# Redesigning an antibody Fv against a Mucilaginibacter cysteine-rich CPCC domain-containing protein

Target sequence: MILRRKEAIILSSFFKFFSLSEDARMAEIENALAEFSLEIEDVSAEISNYRARKHIEHRFSFFTNNYLQTFLHNHIGTTVEVKGRSPKLLPCVCCGYETLIGIGWEICNVCYWEDDGVTELHKISSANHMSLFEAKENFKKLGVKLEERLKYVDPDRMLQFEKSK

Starting Fv, each chain numbered sequentially: VH: EVQLQQSGPELEKPGASVKISCMASGYTFTRIIMNWVKQSNGKSLEWIGNINMNIGGARYNQKFKDKATLTVDKSSSTAYMQLKSLTSEDSAVYYCARMDLYLLSLLTNVYWGQGTSVTVSS VL: DIVMTQSPATLSVTPGDRVSLSCRASQSVNNVIHWYQQKSHESPRLLIKYNTESGIPSRFSGSGSGSDFTLSINSVEPEDVGVYYCQNLNPNTYTFGSGTKLEIK

Modelled complex:
Amino acid sequence: MILRRKEAIILSSFFKFFSLSEDARMAEIENALAEFSLEIEDVSAEISNYRARKHIEHRFSFFTNNYLQTFLHNHIGTTVEVKGRSPKLLPCVCCGYETLIGIGWEICNVCYWEDDGVTELHKISSANHMSLFEAKENFKKLGVKLEERLKYVDPDRMLQFEKSK
Amino acid sequence: EVQLQQSGPELEKPGASVKISCMASGYTFTRIIMNWVKQSNGKSLEWIGNINMNIGGARYNQKFKDKATLTVDKSSSTAYMQLKSLTSEDSAVYYCARMDLYLLSLLTNVYWGQGTSVTVSS
Amino acid sequence: DIVMTQSPATLSVTPGDRVSLSCRASQSVNNVIHWYQQKSHESPRLLIKYNTESGIPSRFSGSGSGSDFTLSINSVEPEDVGVYYCQNLNPNTYTFGSGTKLEIK
Repeated sequence: MILRRKEAIILSSFFKFFSLSEDARMAEIENALAEFSLEIEDVSAEISNYRARKHIEHRFSFFTNNYLQTFLHNHIGTTVEVKGRSPKLLPCVCCGYETLIGIGWEICNVCYWEDDGVTELHKISSANHMSLFEAKENFKKLGVKLEERLKYVDPDRMLQFEKSK
Repeated sequence: EVQLQQSGPELEKPGASVKISCMASGYTFTRIIMNWVKQSNGKSLEWIGNINMNIGGARYNQKFKDKATLTVDKSSSTAYMQLKSLTSEDSAVYYCARMDLYLLSLLTNVYWGQGTSVTVSS
Repeated sequence: DIVMTQSPATLSVTPGDRVSLSCRASQSVNNVIHWYQQKSHESPRLLIKYNTESGIPSRFSGSGSGSDFTLSINSVEPEDVGVYYCQNLNPNTYTFGSGTKLEIK
């Protein structure tokens, strides 16, 4: 099966949304509606589901073609090839994975480094409570800036994002 | 429900300073970024800067780096903007605008305060 | 540095019209474009985030990439009167456009 990237993202968002538990799906709906100061009572179920699915679609729109192919294969059971250009993401200064949209204050989804603007290796980052040097060393050993953050990152994160060379 | 309450109108003389407050209530996200925006009558909106409410780190538009100082009192969930050396060009409505950052750097919410009018008279 | 140019400055329409509001960046941007609606005597409100999602109400939608972005209203309602601003969330600046005023004829 060959899909254009946009088709793959949309299809993945449907599989993701409807595979969620009831509680997780409700949480997605509440988060998506909160962006516009709306409550579930303010809109129809159709609008709620649409907004939540679009929210998931937006998240998936940043993932690599390889991850989209793996995700869809696991849900459909057929080999999927995804064609198209991924958006350009900026590399995290800690781990080098391209995870940042570029708005500042972002948390890297690979290593959990918070982009507070610190780029000097030995300067203590207020947001991270450690130097970039220490965070890089922890990433080499643990795959995250700090062991306690490992439970907050996706196990597939290194397939979801490209590593910058 | 998220609410932003800004301090009331200010009338000041040229050369004075003013400090505007913006108190956030509702959510207790650790990733709240408070933006400050200037609106002059009949003109487009201008971004002044933002501050991370949890750590107090601020970023500024270069145009305003010598005019505005952003601070936060985390215990009261209140952000402040101080404008110094006021001139008539600083007469405007100033908004705080709260951005909530969530997983994968998603902006989930942008909420605006009611605005604070600052008038600088000669 | 980055200038966001909105056109037209004023758009006069009839209820039910399909309209498009243009927002152009002076250089290619990270495609993080928000749209705000500001009604008379009110604060702005977020209408569209990331320029690629439908707004609430759903008659509002965003499109475009690179340096050219569009807000579309597929059937204008009388309550849509107001000023519409685009904003780019570039890490160096968060730049607003000059606004498009929407009026009913």

All structures and binding effects here are computed predictions, not measurements.

## Round 1

We replace heavy-chain asparagine 109, which rests against target Glu35, with aspartate. Is this likely to make the binder stickier?

Result: No, likely less sticky. The contact persists but now brings two negative charges together, and they probably repel. The starting design remains our reference.

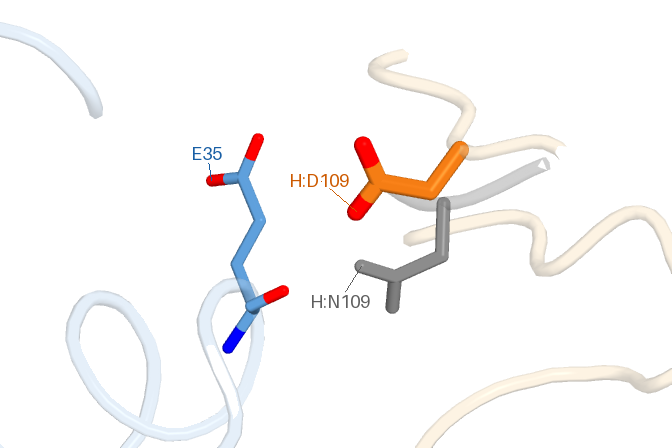
Heavy-chain asparagine 109 to aspartate near target Glu35, with the old binder laid onto the new pose (old side chain gray, new orange, target blue). Here and below, any dashes link polar atoms that lie close in one sampled model; the description keeps to bonds found in a majority of the models.

## Round 2

Heavy-chain tyrosine 111 hydrogen-bonds to the backbone of target Ala34. Does changing it to valine favour or disfavour complex formation?

Result: Neither, by prediction, so the reference stays. Valine makes no lasting contact, suggesting that the lost bond contributes little.

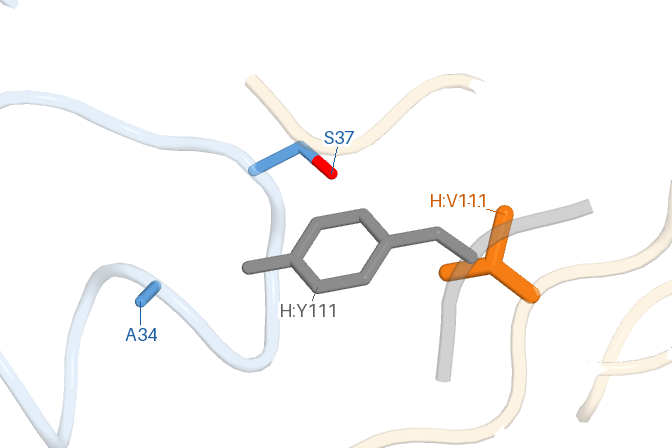
Heavy-chain tyrosine 111 to valine, with target Ala34 and Ser37.

## Round 3

Heavy-chain leucine 106, in CDR-H3, only grazes target His58. Does replacing it with tyrosine make binding better, worse or the same?

Result: Predicted better, and this becomes the reference. Tyrosine nestles among target Phe62, Thr99, Ile101, Asn109 and Phe161. It hydrogen-bonds to target Asn109 and the Thr99 backbone, while its own backbone bonds to target His58. Filling this largely hydrophobic pocket probably outweighs a few contacts lost elsewhere.

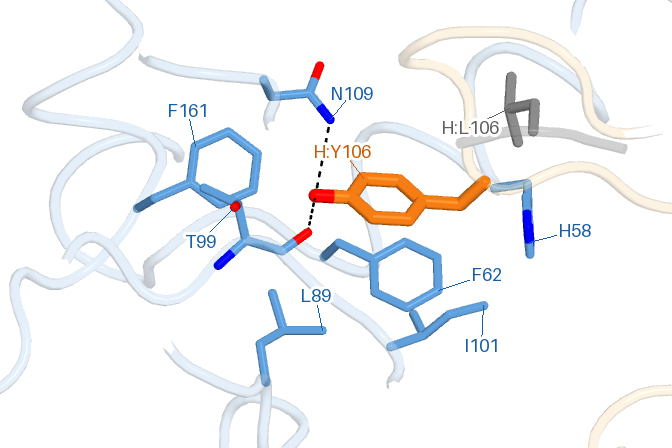
Heavy-chain leucine 106 to tyrosine, with target His58, Phe62, Thr99, Ile101, Asn109 and Phe161.

## Round 4

Two replacements come together: heavy-chain leucine 101 to arginine and light-chain leucine 89 to proline. The leucines lie against target Trp105 and Ile103, respectively. Should we expect a stickier binder?

Result: No, likely far less sticky, and both are discarded. Arginine gains a salt bridge to target Glu114 and a bond to the Trp105 backbone, but proline loses its contact and the pose shifts. A buried charge or a distorted loop could be responsible; we cannot separate them.

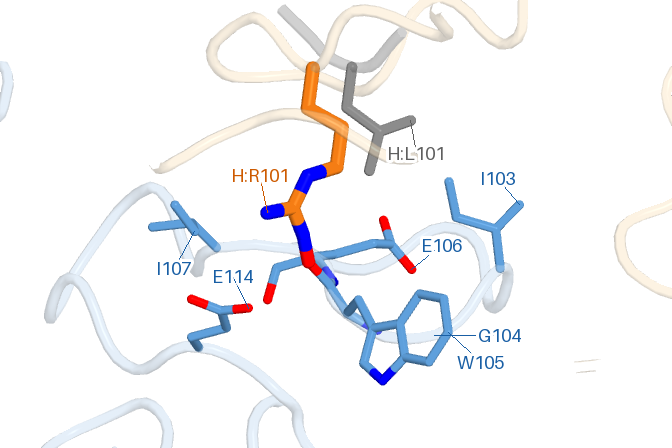
Heavy-chain leucine 101 to arginine, with target Trp105 and Glu114.

## Round 5

Next come heavy-chain leucine 104 to methionine and tyrosine 106 to phenylalanine. The leucine touches target Ile107, Asn109 and Tyr112; the tyrosine fills the pocket by target Phe62. Is complex formation favoured or disfavoured?

Result: Predicted to be unaffected, so neither is kept. Methionine trades target Ile107 for Val153. Phenylalanine retains the packing without the hydroxyl's hydrogen bonds, suggesting that the ring matters most, though methionine could be masking a loss.

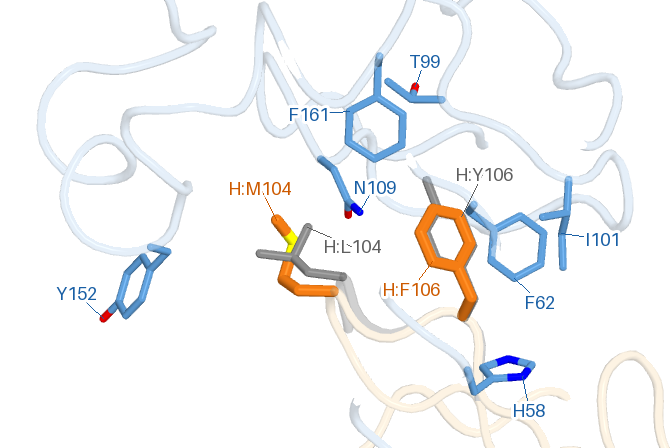
Heavy-chain leucine 104 to methionine and tyrosine 106 to phenylalanine, with target Phe62, Asn109 and Phe161.

## Round 6

Heavy-chain leucine 103 just brushes target Ile107. With glycine there, is binding better, worse or the same?

Result: About the same in the model, and leucine stays. Glycine has no steady contact, but heavy-chain Leu104 gains a backbone-to-backbone hydrogen bond with target Ile107, perhaps offsetting a small loss.

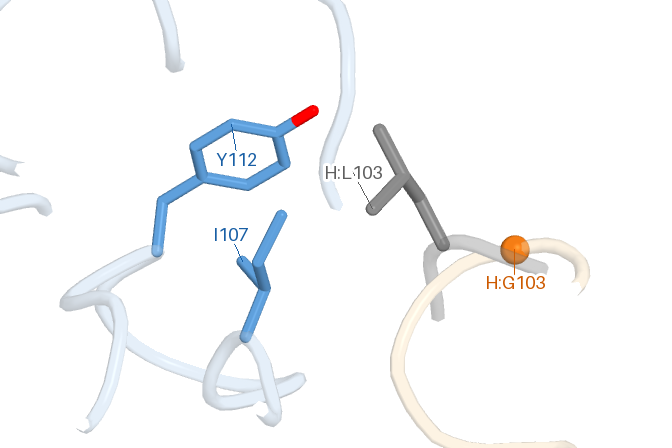
Heavy-chain leucine 103 to glycine, with target Ile107 and Tyr112.

## Round 7

Light-chain tyrosine 94, in CDR-L3, hydrogen-bonds to the backbone of target Ile103. Is replacing it with methionine likely to increase stickiness?

Result: No, a large drop is predicted, and tyrosine stays. Methionine finds no stable contact, the pose moves, and heavy-chain Asn50 loses its bond to target Trp105. The tyrosine may help position the binder on this loop.

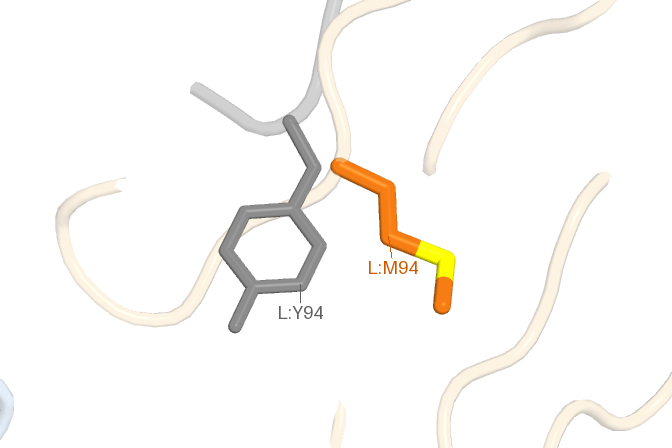
Light-chain tyrosine 94 to methionine, with the old binder laid onto the new pose and no target residue close enough to draw.

## Round 8

Now take heavy-chain glycine 57 to leucine with heavy-chain leucine 103 to isoleucine. The old residues only skim target Trp105 and Ile107, respectively. Does the pair favour or disfavour the complex?

Result: Favoured in the prediction, and both enter the reference. The new leucine lies against target Trp105, and the isoleucine against target Ile107 and Tyr112. Covering more hydrophobic surface plausibly helps, but neither replacement can claim the credit alone.

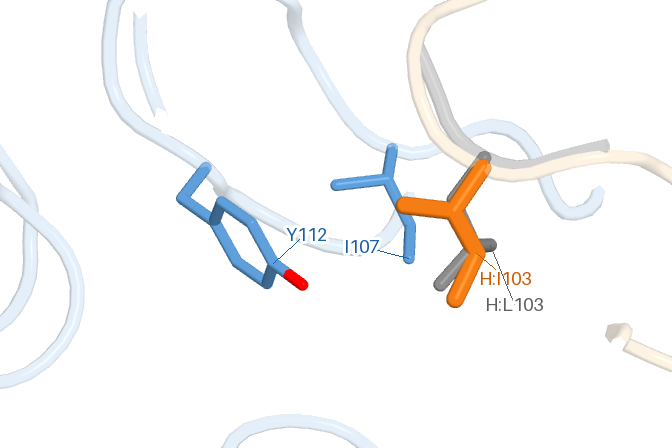
Heavy-chain leucine 103 to isoleucine, with target Ile107 and Tyr112.

## Round 9

Heavy-chain arginine 59 also leans on target Trp105. Does asparagine there bind better, worse or the same?

Result: Predicted about the same, so arginine remains. The shorter asparagine hardly reaches the tryptophan, which other heavy-chain residues probably cover well enough.

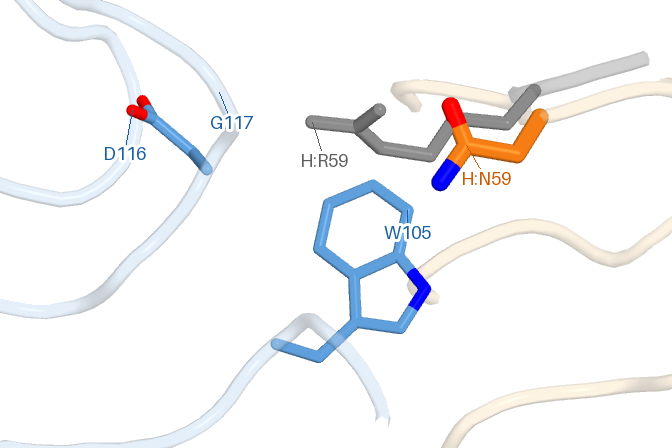
Heavy-chain arginine 59 to asparagine, with target Trp105 and Asp116.

## Round 10

Heavy-chain tyrosine 106, seated between target Phe62, Ile101 and Phe161, becomes arginine. Is the binder likely to be stickier?

Result: No, likely far less sticky, and we keep tyrosine. Arginine still hydrogen-bonds to target Asn109 and the Thr99 backbone, but packs against only Phe62 and Phe161 and loses the bond to His58. Those remaining bonds apparently cannot pay for poorer packing and a charge in a greasy pocket.

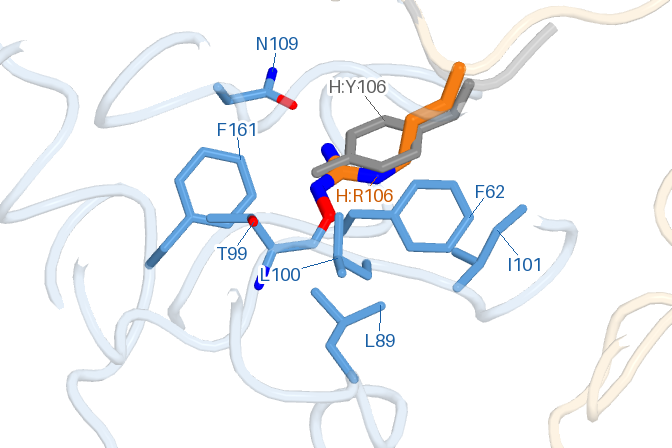
Heavy-chain tyrosine 106 to arginine, with target Phe62, Thr99, Asn109 and Phe161.

## Round 11

Heavy-chain threonine 108 sits just within reach of target Glu35 and Ile103. Is complex formation favoured or disfavoured by isoleucine here?

Result: Predicted to be favoured, giving a new reference. Isoleucine makes only glancing contact with target Ile101 and Ile103, so contacts hardly explain the gain. A nonpolar side chain may simply suit these neighbours.

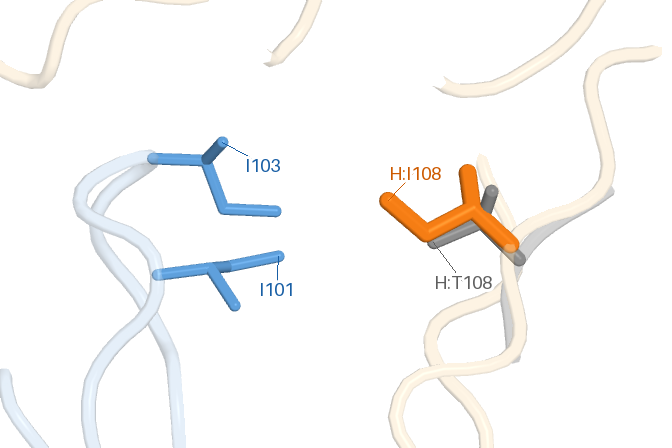
Heavy-chain threonine 108 to isoleucine, with target Ile101 and Ile103.

## Round 12

Heavy-chain asparagine 52 touches target Trp105 and hydrogen-bonds to target Glu114. Is an aspartate variant better, worse or the same for binding?

Result: About the same by computation, and it is not adopted. Aspartate keeps the tryptophan contact but loses the bond. Heavy-chain Arg31 gives up its salt bridge to target Glu114 and bonds to the backbones of target Trp105 and Asp115, which may compensate.

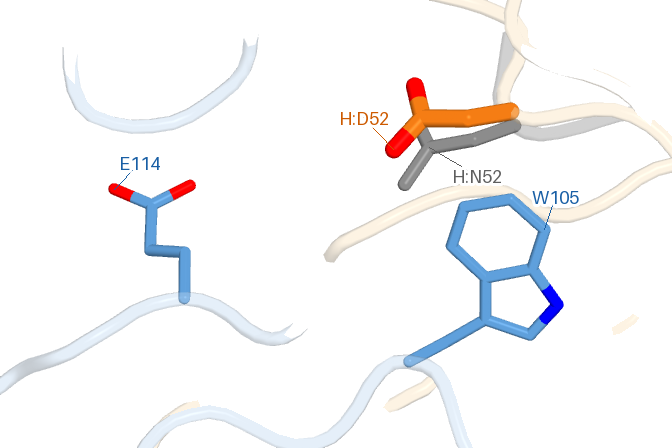
Heavy-chain asparagine 52 to aspartate, with target Trp105 and Glu114.

## Round 13

Light-chain tyrosine 94, bonded to the target's Ile103 backbone, now becomes leucine. Would you expect a stickier binder?

Result: No, likely less sticky, so the reference holds. Like methionine, leucine cannot make that hydrogen bond and finds no steady contact. Hydrophobic bulk alone seems insufficient here.

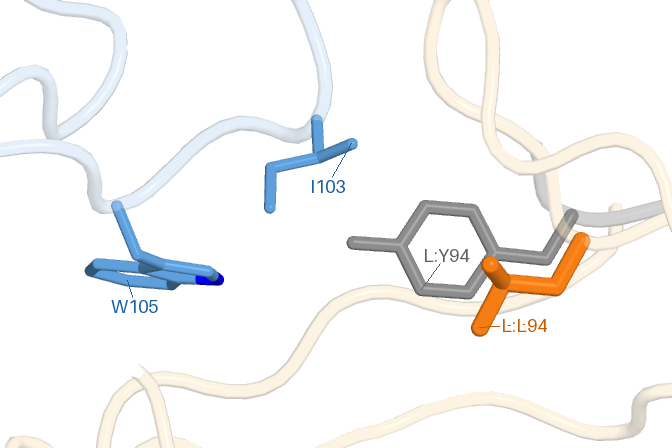
Light-chain tyrosine 94 to leucine, with target Ile103 and Trp105.

## Round 14

Heavy-chain isoleucine 103 lies against target Ile107. Does replacing it with glycine favour or disfavour the complex?

Result: Strongly disfavoured in the model, and isoleucine stays. The contact disappears, and heavy-chain Tyr106 loses its bonds to target His58 and the Thr99 backbone. Why was glycine tolerated in round 6? It then replaced a loosely touching leucine in a different reference; the present CDR-H3 may depend more on this position for support.

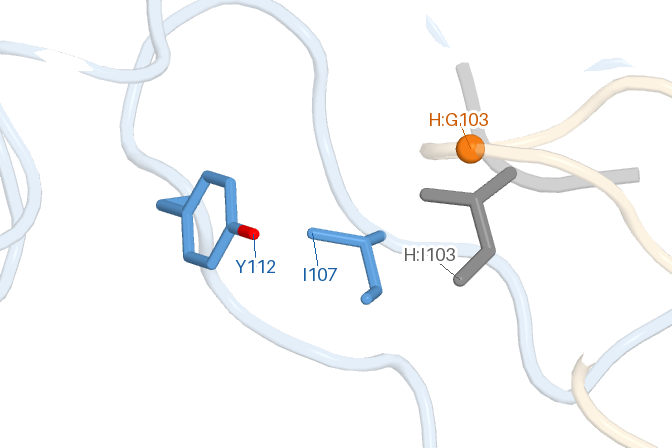
Heavy-chain isoleucine 103 to glycine, with target Ile107 and Tyr112.

## Round 15

Light-chain asparagine 90 has faint contact with target Gly102 and Ile103. Is binding better, worse or the same with glutamate?

Result: Predicted about the same, leaving the reference unchanged. Glutamate only grazes target Gly102, and its charge seems to have nothing to engage.

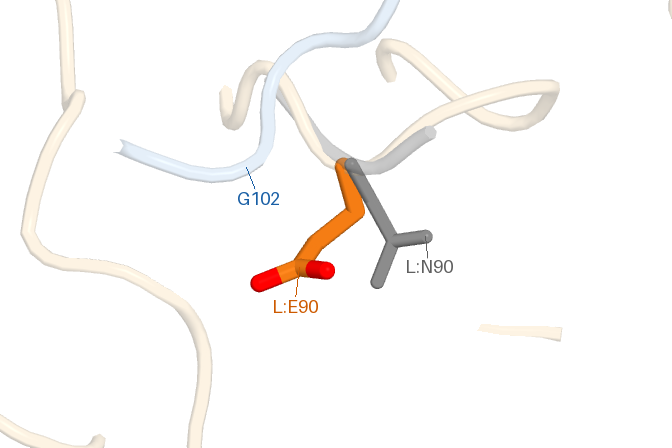
Light-chain asparagine 90 to glutamate, with target Gly102.

## Round 16

Consider heavy-chain tyrosine 106 to methionine with light-chain asparagine 30 to isoleucine. The tyrosine occupies the target's Phe62 pocket, and the asparagine hydrogen-bonds to the target's Gly102 backbone. Is the pair likely to add stickiness?

Result: No, weaker binding is predicted, and neither is retained. Methionine stays in the pocket but loses target Thr99 and Asn109. Isoleucine exchanges the hydrogen bond for contact with target Leu90. Either change could account for the decline.

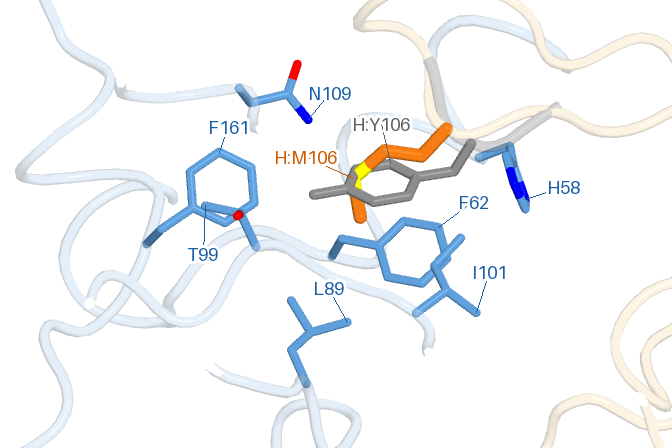
Heavy-chain tyrosine 106 to methionine, with target Phe62, Thr99, Ile101, Asn109 and Phe161.

## What the predictions favour

The best design comes from round 11 and is predicted to bind far better than the start, with a confidently modelled interface. It carries four heavy-chain replacements: glycine 57 to leucine, leucine 103 to isoleucine, leucine 106 to tyrosine and threonine 108 to isoleucine.

Final sequence: VH: EVQLQQSGPELEKPGASVKISCMASGYTFTRIIMNWVKQSNGKSLEWIGNINMNIGLARYNQKFKDKATLTVDKSSSTAYMQLKSLTSEDSAVYYCARMDLYILSYLINVYWGQGTSVTVSS VL: DIVMTQSPATLSVTPGDRVSLSCRASQSVNNVIHWYQQKSHESPRLLIKYNTESGIPSRFSGSGSGSDFTLSINSVEPEDVGVYYCQNLNPNTYTFGSGTKLEIK

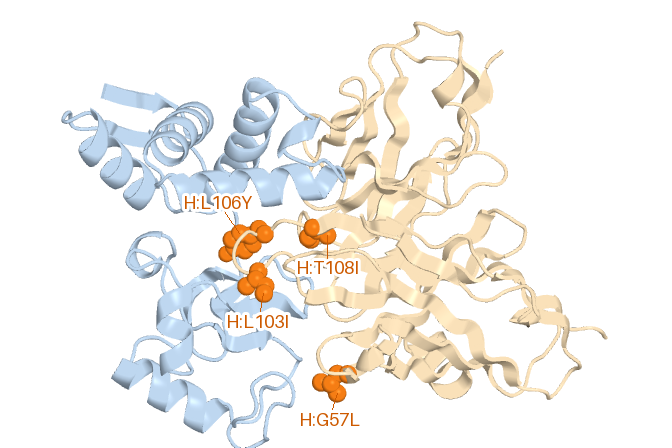
The final complex, with the target pale blue, the binder pale orange and side chains that differ from the start as orange spheres.

So what does this target want? The predictions favour an aromatic ring at heavy-chain 106, filling the pocket around target Phe62, Ile101 and Phe161. Tyrosine is best supported, and phenylalanine may serve. They also favour tyrosine at light-chain 94, bonding to the target's Ile103 backbone.

Around these anchors, the models prefer hydrophobic side chains: heavy-chain Leu57 against target Trp105 together with heavy-chain Ile103 against target Ile107, and heavy-chain Ile108 near target Ile101 and Ile103. Heavy-chain 52, 59 and 111 and light-chain 90 each tolerate the one replacement tried.

The predictions argue against aspartate at heavy-chain 109 beside target Glu35, arginine at heavy-chain 106, glycine at heavy-chain 103 in the final loop, and methionine or leucine at light-chain 94. They also discourage giving up heavy-chain Leu101 and light-chain Leu89 together for arginine and proline, even though that creates a salt bridge.